# Designing a nanobody against a nucleotidyltransferase domain protein

The target is a polymerase beta nucleotidyltransferase domain-containing protein from Ectothiorhodospiraceae.

Target sequence: MILEMSDSPLATLLRTRLAEQDAVIAAYLFGSHARGEAGPDSDIDLAVLTTEPMSRSLLDPLARLEMDLSDTPGRRVDLVDLHSAPPDLVHRILRDGHLLLDRDPDRRAVFEVAARNAYFDVLPYLQEYRRGARSH

Starting nanobody, numbered sequentially along the chain: QVQLVESGGGLVQAGGSLRLSCAASGIPIRFYPMAWYRQDPGKQRALVARISRGGRTTYDDSVKGRFTISRDNAKNTVHLQMNSLKPEDTAVYYCNADAGGDGDDYWGQGTQVTVSS

In silico complex, binder last:
Amino acid sequence: MILEMSDSPLATLLRTRLAEQDAVIAAYLFGSHARGEAGPDSDIDLAVLTTEPMSRSLLDPLARLEMDLSDTPGRRVDLVDLHSAPPDLVHRILRDGHLLLDRDPDRRAVFEVAARNAYFDVLPYLQEYRRGARSH
Amino acid sequence: QVQLVESGGGLVQAGGSLRLSCAASGIPIRFYPMAWYRQDPGKQRALVARISRGGRTTYDDSVKGRFTISRDNAKNTVHLQMNSLKPEDTAVYYCNADAGGDGDDYWGQGTQVTVSS
Repeated sequence: MILEMSDSPLATLLRTRLAEQDAVIAAYLFGSHARGEAGPDSDIDLAVLTTEPMSRSLLDPLARLEMDLSDTPGRRVDLVDLHSAPPDLVHRILRDGHLLLDRDPDRRAVFEVAARNAYFDVLPYLQEYRRGARSH
Repeated sequence: QVQLVESGGGLVQAGGSLRLSCAASGIPIRFYPMAWYRQDPGKQRALVARISRGGRTTYDDSVKGRFTISRDNAKNTVHLQMNSLKPEDTAVYYCNADAGGDGDDYWGQGTQVTVSS
């Protein structure tokens, strides 16, 4: 359960702005803000789950949403589309992130199960990579 | 499988320039903040320059104004333009993809930069 950000002015503002977007069914704060390590100039890392993967348009709908959210004073928002994010990143967002918006818990749960399965498919390769990278 | 491969290091005289490149495969870098770190012998890796997914850059004070980090998401590459090099810039430079911090990031194998006086 991710309930950490319900009281902060930043979380409230982000939740309100995200809720204005009908296509967004869930959103997570992650990165330095979620870890409590953010400085005054830290980017705000947000991940969104939409009803459908972002579809073709004349302009990038995700970039437009990111720009709209970045109008939040003093802060830049970097937005991740959970439908297109790599399995390792999705896993970490779901494990360590803070849930800001949950408009459809049943669809979110279905997504989370699929994301967990996708992560387990790649986990052996990630473990081998990390073993090599530690080089001690 | 993920791989970050640095290139462009080498020996250069003080005052010279180098351009480091980091080619990523196995991950689309557009999802990650990217960074260059350096490592002096016997020390921990230290942040040199960082670029967010949206292009915002930050720099260590010792390199500000001399180094420029950039990213090309379409080519899946990151660069570090290093100008006005000093002997104290001598180090192994590493490309980093920020996957949540600490032990879970992706790292390259490093490229040696040596600046002679």

All structures and binding changes described here are computational predictions, not experimental observations.

## 1. Mutant S52N/G100L/Y106L

With the starting nanobody as the template, what does S52N/G100L/Y106L do?

Prediction: It is expected to be a weaker binder, with no reliable pose. In the template, CDR2 Ser52 hydrogen-bonds to target Asp43. In CDR3, Gly100 grazes target Arg92, while Tyr106 hydrogen-bonds to target Asp88 and packs against Tyr129. Leucine offers neither tyrosine's ring nor its hydroxyl, though any of the three mutations could be responsible.

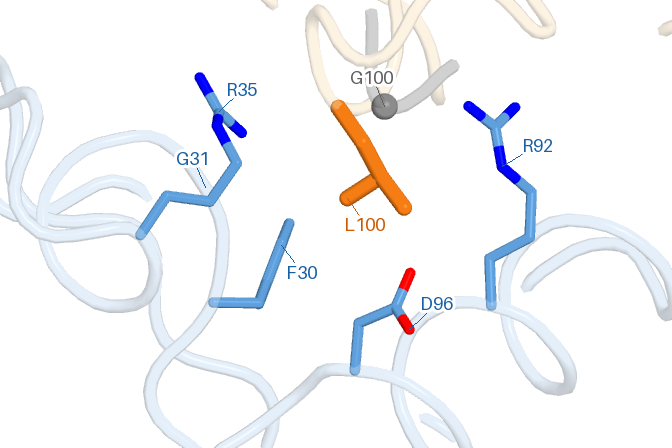
G100L near target Arg35 and Arg92, with the old side chain gray, the new one orange and target residues blue. Throughout, dashed lines are the polar contacts of just the one model drawn; a bond that most other predictions lack is treated as absent in the text.

## 2. Mutant A99L/Y106F

How does the CDR3 pair A99L/Y106F fare?

Prediction: The modelled interface improves, and this mutant becomes the template. Ala99 made a backbone hydrogen bond to target Arg92, whereas the larger Leu99 packs against target Asp88, Leu89 and Arg92. Phe106 gives up the hydrogen bond to Asp88 but packs on target Asp88, Leu126 and Tyr129. Added nonpolar contact with these helices plausibly outweighs the lost bonds.

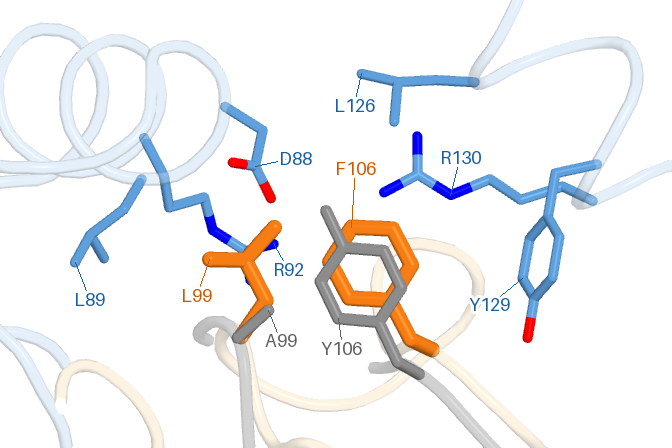
A99L and Y106F with target Asp88, Leu89, Arg92, Leu126 and Tyr129.

## 3. Mutant Y32N/D104Y

What follows from Y32N/D104Y?

Prediction: Binding is predicted to weaken greatly, and no dependable pose emerges. CDR1 Tyr32 packed on target Pro86 and hydrogen-bonded to Asp88, contacts that the shorter asparagine may not reach. CDR3 Asp104 formed salt bridges with target Arg92 and Arg95, which a neutral tyrosine cannot do.

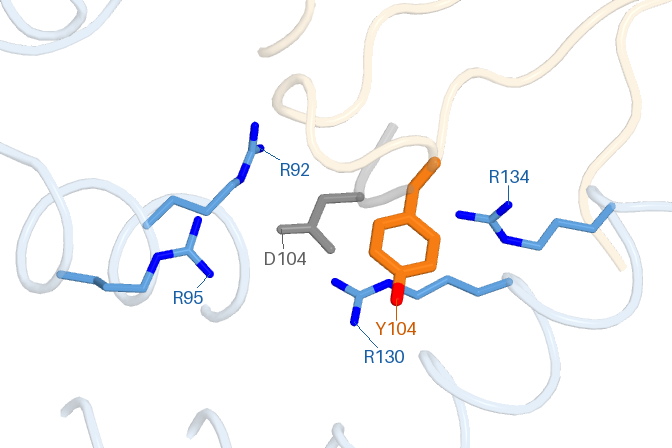
D104Y among target Arg92, Arg95 and Arg130.

## 4. Mutant F31L/G101F/D105Q

How does the calculation treat F31L/G101F/D105Q?

Prediction: It is strongly disfavored and has no settled pose. CDR1 Phe31 lay against target Val80, Ser84, Ala85, Pro86 and Leu89. In CDR3, Gly101 had no lasting contact and Asp105 only brushed target Arg130. Altered packing at position 31 or a less flexible CDR3 could each explain the result.

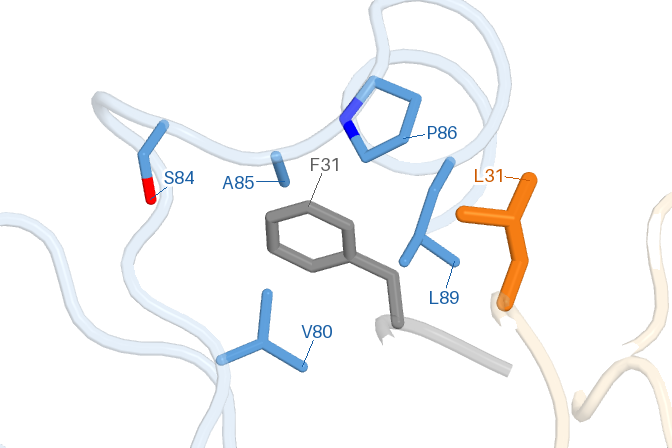
F31L beside target Val80, Pro86 and Leu89.

## 5. Mutant P28M/R53H

What is the effect of P28M/R53H?

Prediction: The modelled interface deteriorates sharply, leaving the pose uncertain. CDR1 Pro28 rested on target Pro86. CDR2 Arg53 formed a salt bridge with target Asp45, hydrogen-bonded to the Asp78 backbone and packed on Phe30. Histidine, shorter and mostly neutral, seems a poor match for these acidic strands, although losing the rigid proline may also matter.

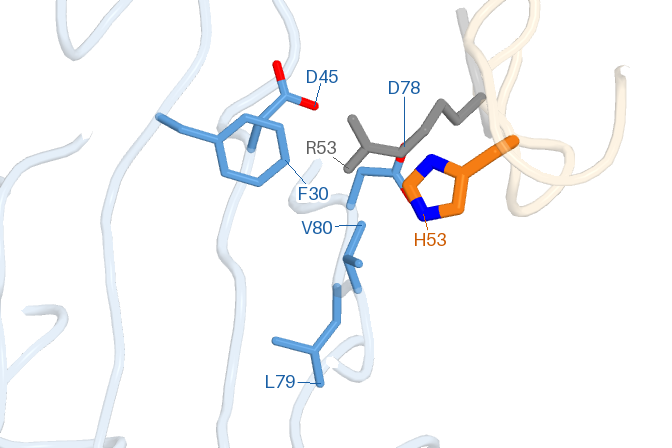
R53H near target Phe30, Asp45 and Asp78.

## 6. Mutant R30W/Y32W/G103N

What happens with R30W/Y32W/G103N?

Prediction: A much weaker binder is expected, and the model cannot place it reliably. CDR1 Arg30 had no persistent contact, and CDR3 Gly103 merely skimmed target Arg130. Suspicion therefore falls on binder position 32, where tryptophan stays aromatic but lacks the hydroxyl suited to target Asp88. Its effect is not isolated, however.

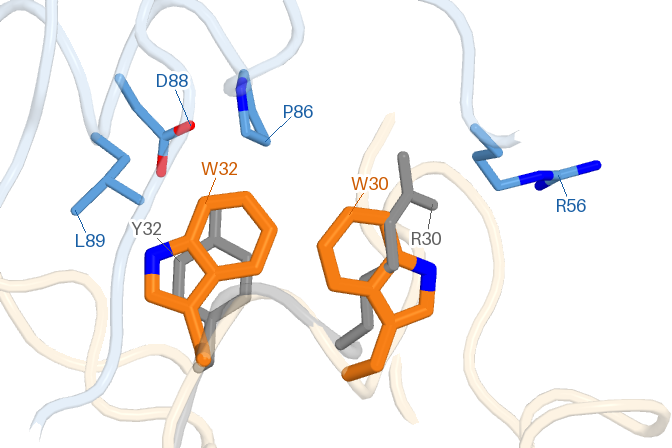
R30W and Y32W, overlaid on the template's pose, near target Pro86, Asp88 and Leu89.

## 7. Mutant G103Q/D104I

What does G103Q/D104I do in CDR3?

Prediction: It is heavily disfavored by the calculation, with no convincing pose. Gly103 contributed little direct contact, but Asp104 paired with target Arg92 and Arg95 and made a backbone hydrogen bond to Arg130. Isoleucine puts a nonpolar group among these positive charges, probably the larger cost.

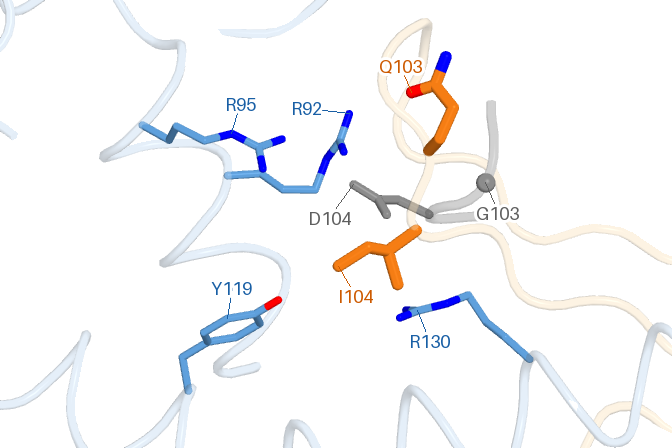
G103Q and D104I beside target Arg92, Arg95 and Arg130.

## 8. Mutant R56K/D104L

How does R56K/D104L compare with the template?

Prediction: It is predicted to weaken binding severely, and its pose is unresolved. The binder's CDR2 Arg56 formed a salt bridge with target Asp43 and hydrogen-bonded to the Asp41 backbone. Lysine preserves that charge, whereas leucine removes the charge of binder Asp104, making D104L the likelier cause.

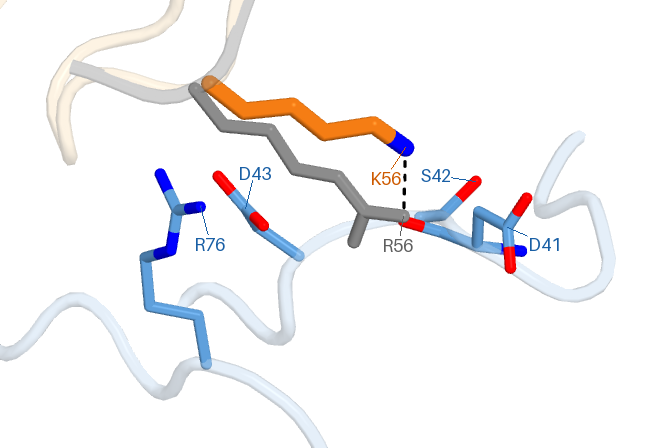
R56K near target Asp41, Asp43 and Arg76.

## 9. Mutant R53W/G101Q

What is the outcome of R53W/G101Q?

Prediction: The modelled interface deteriorates greatly, with no trustworthy pose. Binder Gly101 had no stable contact to lose, while Arg53 engaged target Asp45 and Asp78. Tryptophan supplies bulk without charge, so this result, like that of the histidine mutant, suggests that the site wants a long, positive side chain.

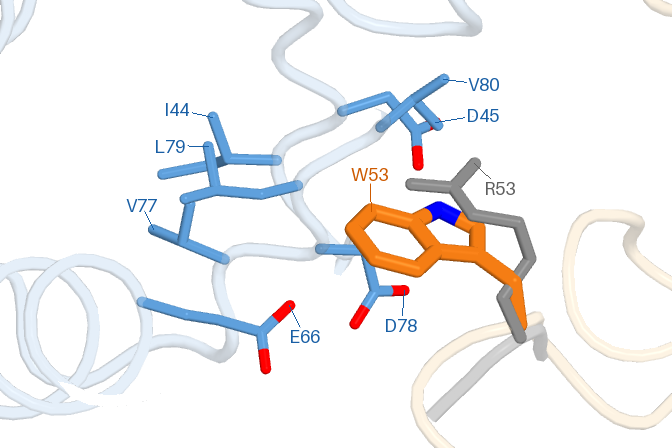
R53W, superimposed on the template's pose, with target Asp45, Asp78 and Val80.

## 10. Mutant R30P/G103I

What does the model make of R30P/G103I?

Prediction: This mutant is expected to be a weaker binder. Position 30 in CDR1 lacks steady contact both before and after. In CDR3, Ile103 packs on target Arg134, whereas glycine only grazed Arg130. These contacts do not explain the decline, which may reflect restricted loop shapes.

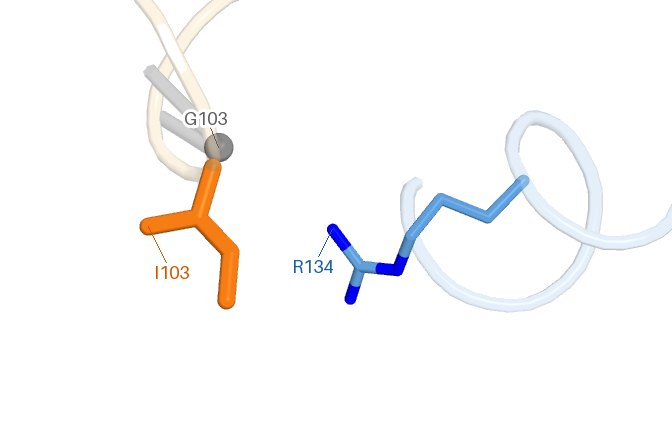
G103I next to target Arg134.

## 11. Mutant R56Y/F106Y

How does R56Y/F106Y affect the interface?

Prediction: It is favored by the calculation and becomes the template. Binder Tyr56 abandons arginine's contacts with target Asp41 and Asp43 and packs on Arg76, whose flat, positive group can suit an aromatic ring. The restored Tyr106 hydrogen-bonds to target Asp88 again and keeps Tyr129, though it loses packing on Asp88 and Leu126. Binder Arg53 also trades its hydrogen bond to the target's Asp78 backbone for a salt bridge with that residue. Neither mutation can be credited alone.

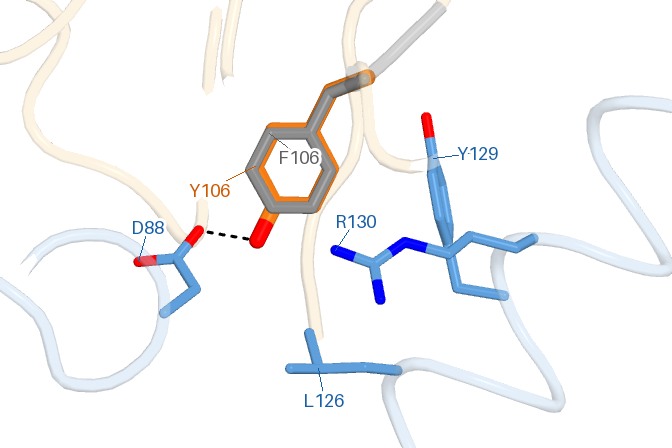
F106Y with target Asp88, Leu126 and Tyr129.

## 12. Mutant S52N/G100S

What does S52N/G100S do to this template?

Prediction: It is predicted to weaken binding, so the template stays. Binder Asn52 retains serine's hydrogen bond to target Asp43 and adds packing on Asp43 and Asp78, while binder Arg50 gains a salt bridge with Asp43. Ser100 goes beyond glycine's faint touch on target Arg92, packing on Phe30 and making a backbone hydrogen bond to Arg35. However, binder Leu99 loses contact with target Asp88 and Leu89, which may outweigh these gains.

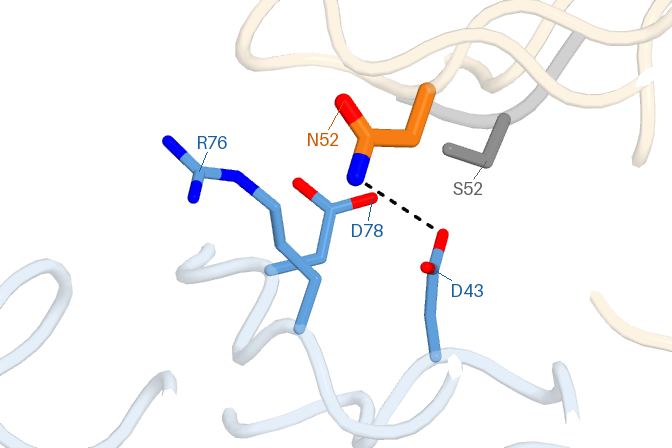
S52N beside target Asp43, Arg76 and Asp78.

## 13. Mutant F31S/S52N/G100S

What results from F31S/S52N/G100S?

Prediction: It is predicted to strengthen binding, and all three mutations enter the template. Binder Phe31 covered target Ser84, Ala85, Pro86 and Leu89, whereas Ser31 touches only Pro86. Asn52 and Arg50 make the same contacts as in mutant 12. Ser100 keeps its backbone bond to target Arg35 and now hydrogen-bonds to Arg92, and Leu99 holds its packing.

Only F31S separates this mutant from the previous one, so it accounts for the turnaround in this combination. Perhaps the smaller side chain leaves room for CDR2 and CDR3 to settle together.

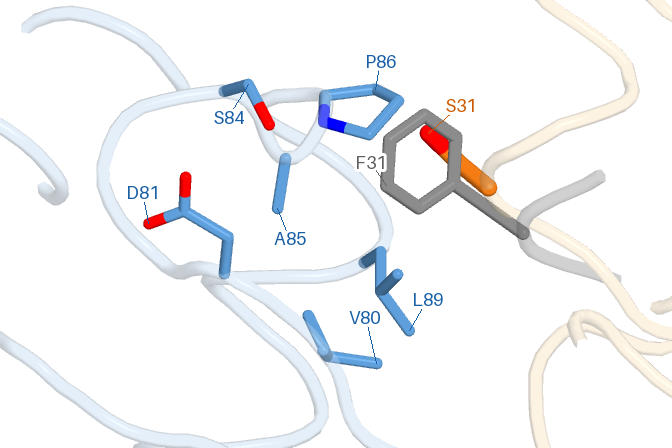
F31S near target Ser84, Ala85, Pro86 and Leu89.

## 14. Mutant S31T/D104S

How does S31T/D104S fare?

Prediction: A far weaker binder is expected, without a well-defined pose. Threonine adds just a methyl group to binder Ser31, which sat on target Pro86. Binder Asp104 now had salt bridges with target Arg92 and Arg130, and serine cannot form these. Polarity without charge is probably insufficient here.

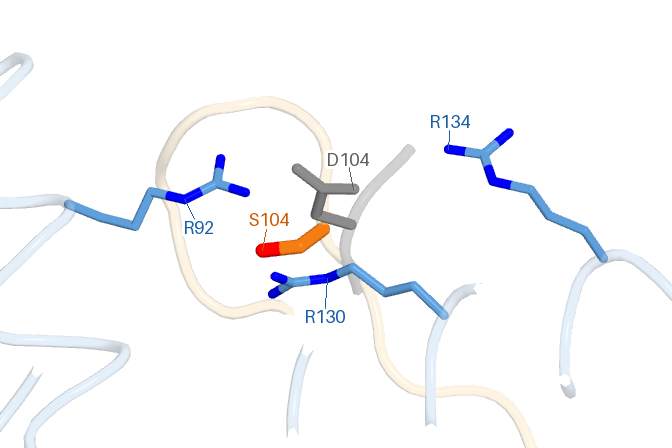
D104S, laid onto the template's pose, near target Arg92 and Arg130.

## 15. Mutant N52L/L99I

What is the effect of N52L/L99I?

Prediction: The calculation strongly disfavors it and finds no secure pose. Leucine at binder position 52 cannot reproduce asparagine's side-chain hydrogen bond to target Asp43. Isoleucine at 99 branches closer to the backbone than leucine and may fit poorly against target Asp88, Leu89 and Arg92. Either could be responsible.

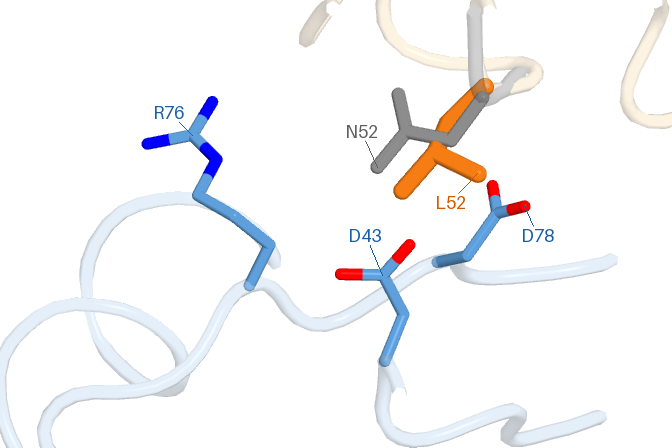
N52L with target Asp43, Arg76 and Asp78.

## What the target wants from a binder

The best design is mutant 13, carrying F31S/S52N/R56Y/A99L/G100S relative to the start. It is expected to be a much stronger binder, and its interface is modelled with confidence.

Final nanobody: QVQLVESGGGLVQAGGSLRLSCAASGIPIRSYPMAWYRQDPGKQRALVARINRGGYTTYDDSVKGRFTISRDNAKNTVHLQMNSLKPEDTAVYYCNADLSGDGDDYWGQGTQVTVSS

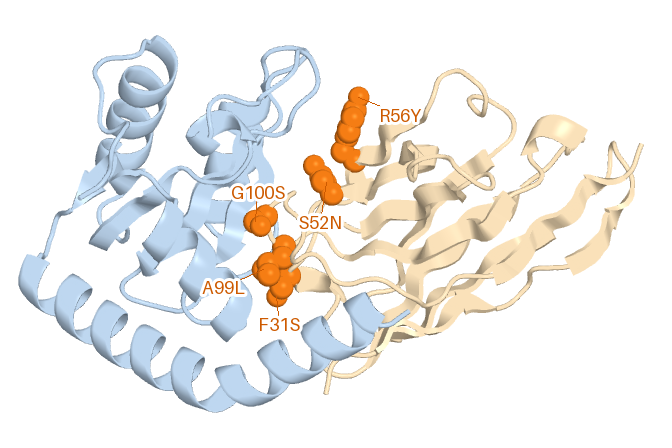
The final complex, with the target pale blue, the binder pale orange and side chains that differ from the start as orange spheres.

The predictions favor complementary charges at two sites. In CDR2, Arg50 and Arg53 meet the target's acidic Asp43, Asp45 and Asp78, supported by a hydrogen bond from Asn52 and by Tyr56 on target Arg76. In CDR3, Asp104 pairs with target Arg92 and Arg130.

The predictions also favor close packing around target Pro86, Asp88 and Leu89, supplied by binder Pro28, Tyr32 and Leu99. Both Tyr32 and Tyr106 hydrogen-bond to Asp88. An aromatic ring at binder position 106 covers target Tyr129, which also bonds to the backbone of framework Trp107. Small serines at binder positions 31 and 100 are favored together, alongside Asn52.

The calculations argue against removing the charge at binder positions 53 or 104, replacing Tyr32, putting leucine at 52, or enlarging Gly101 and Gly103. Each of these changes came with other mutations, so the warnings are inferences from recurring patterns.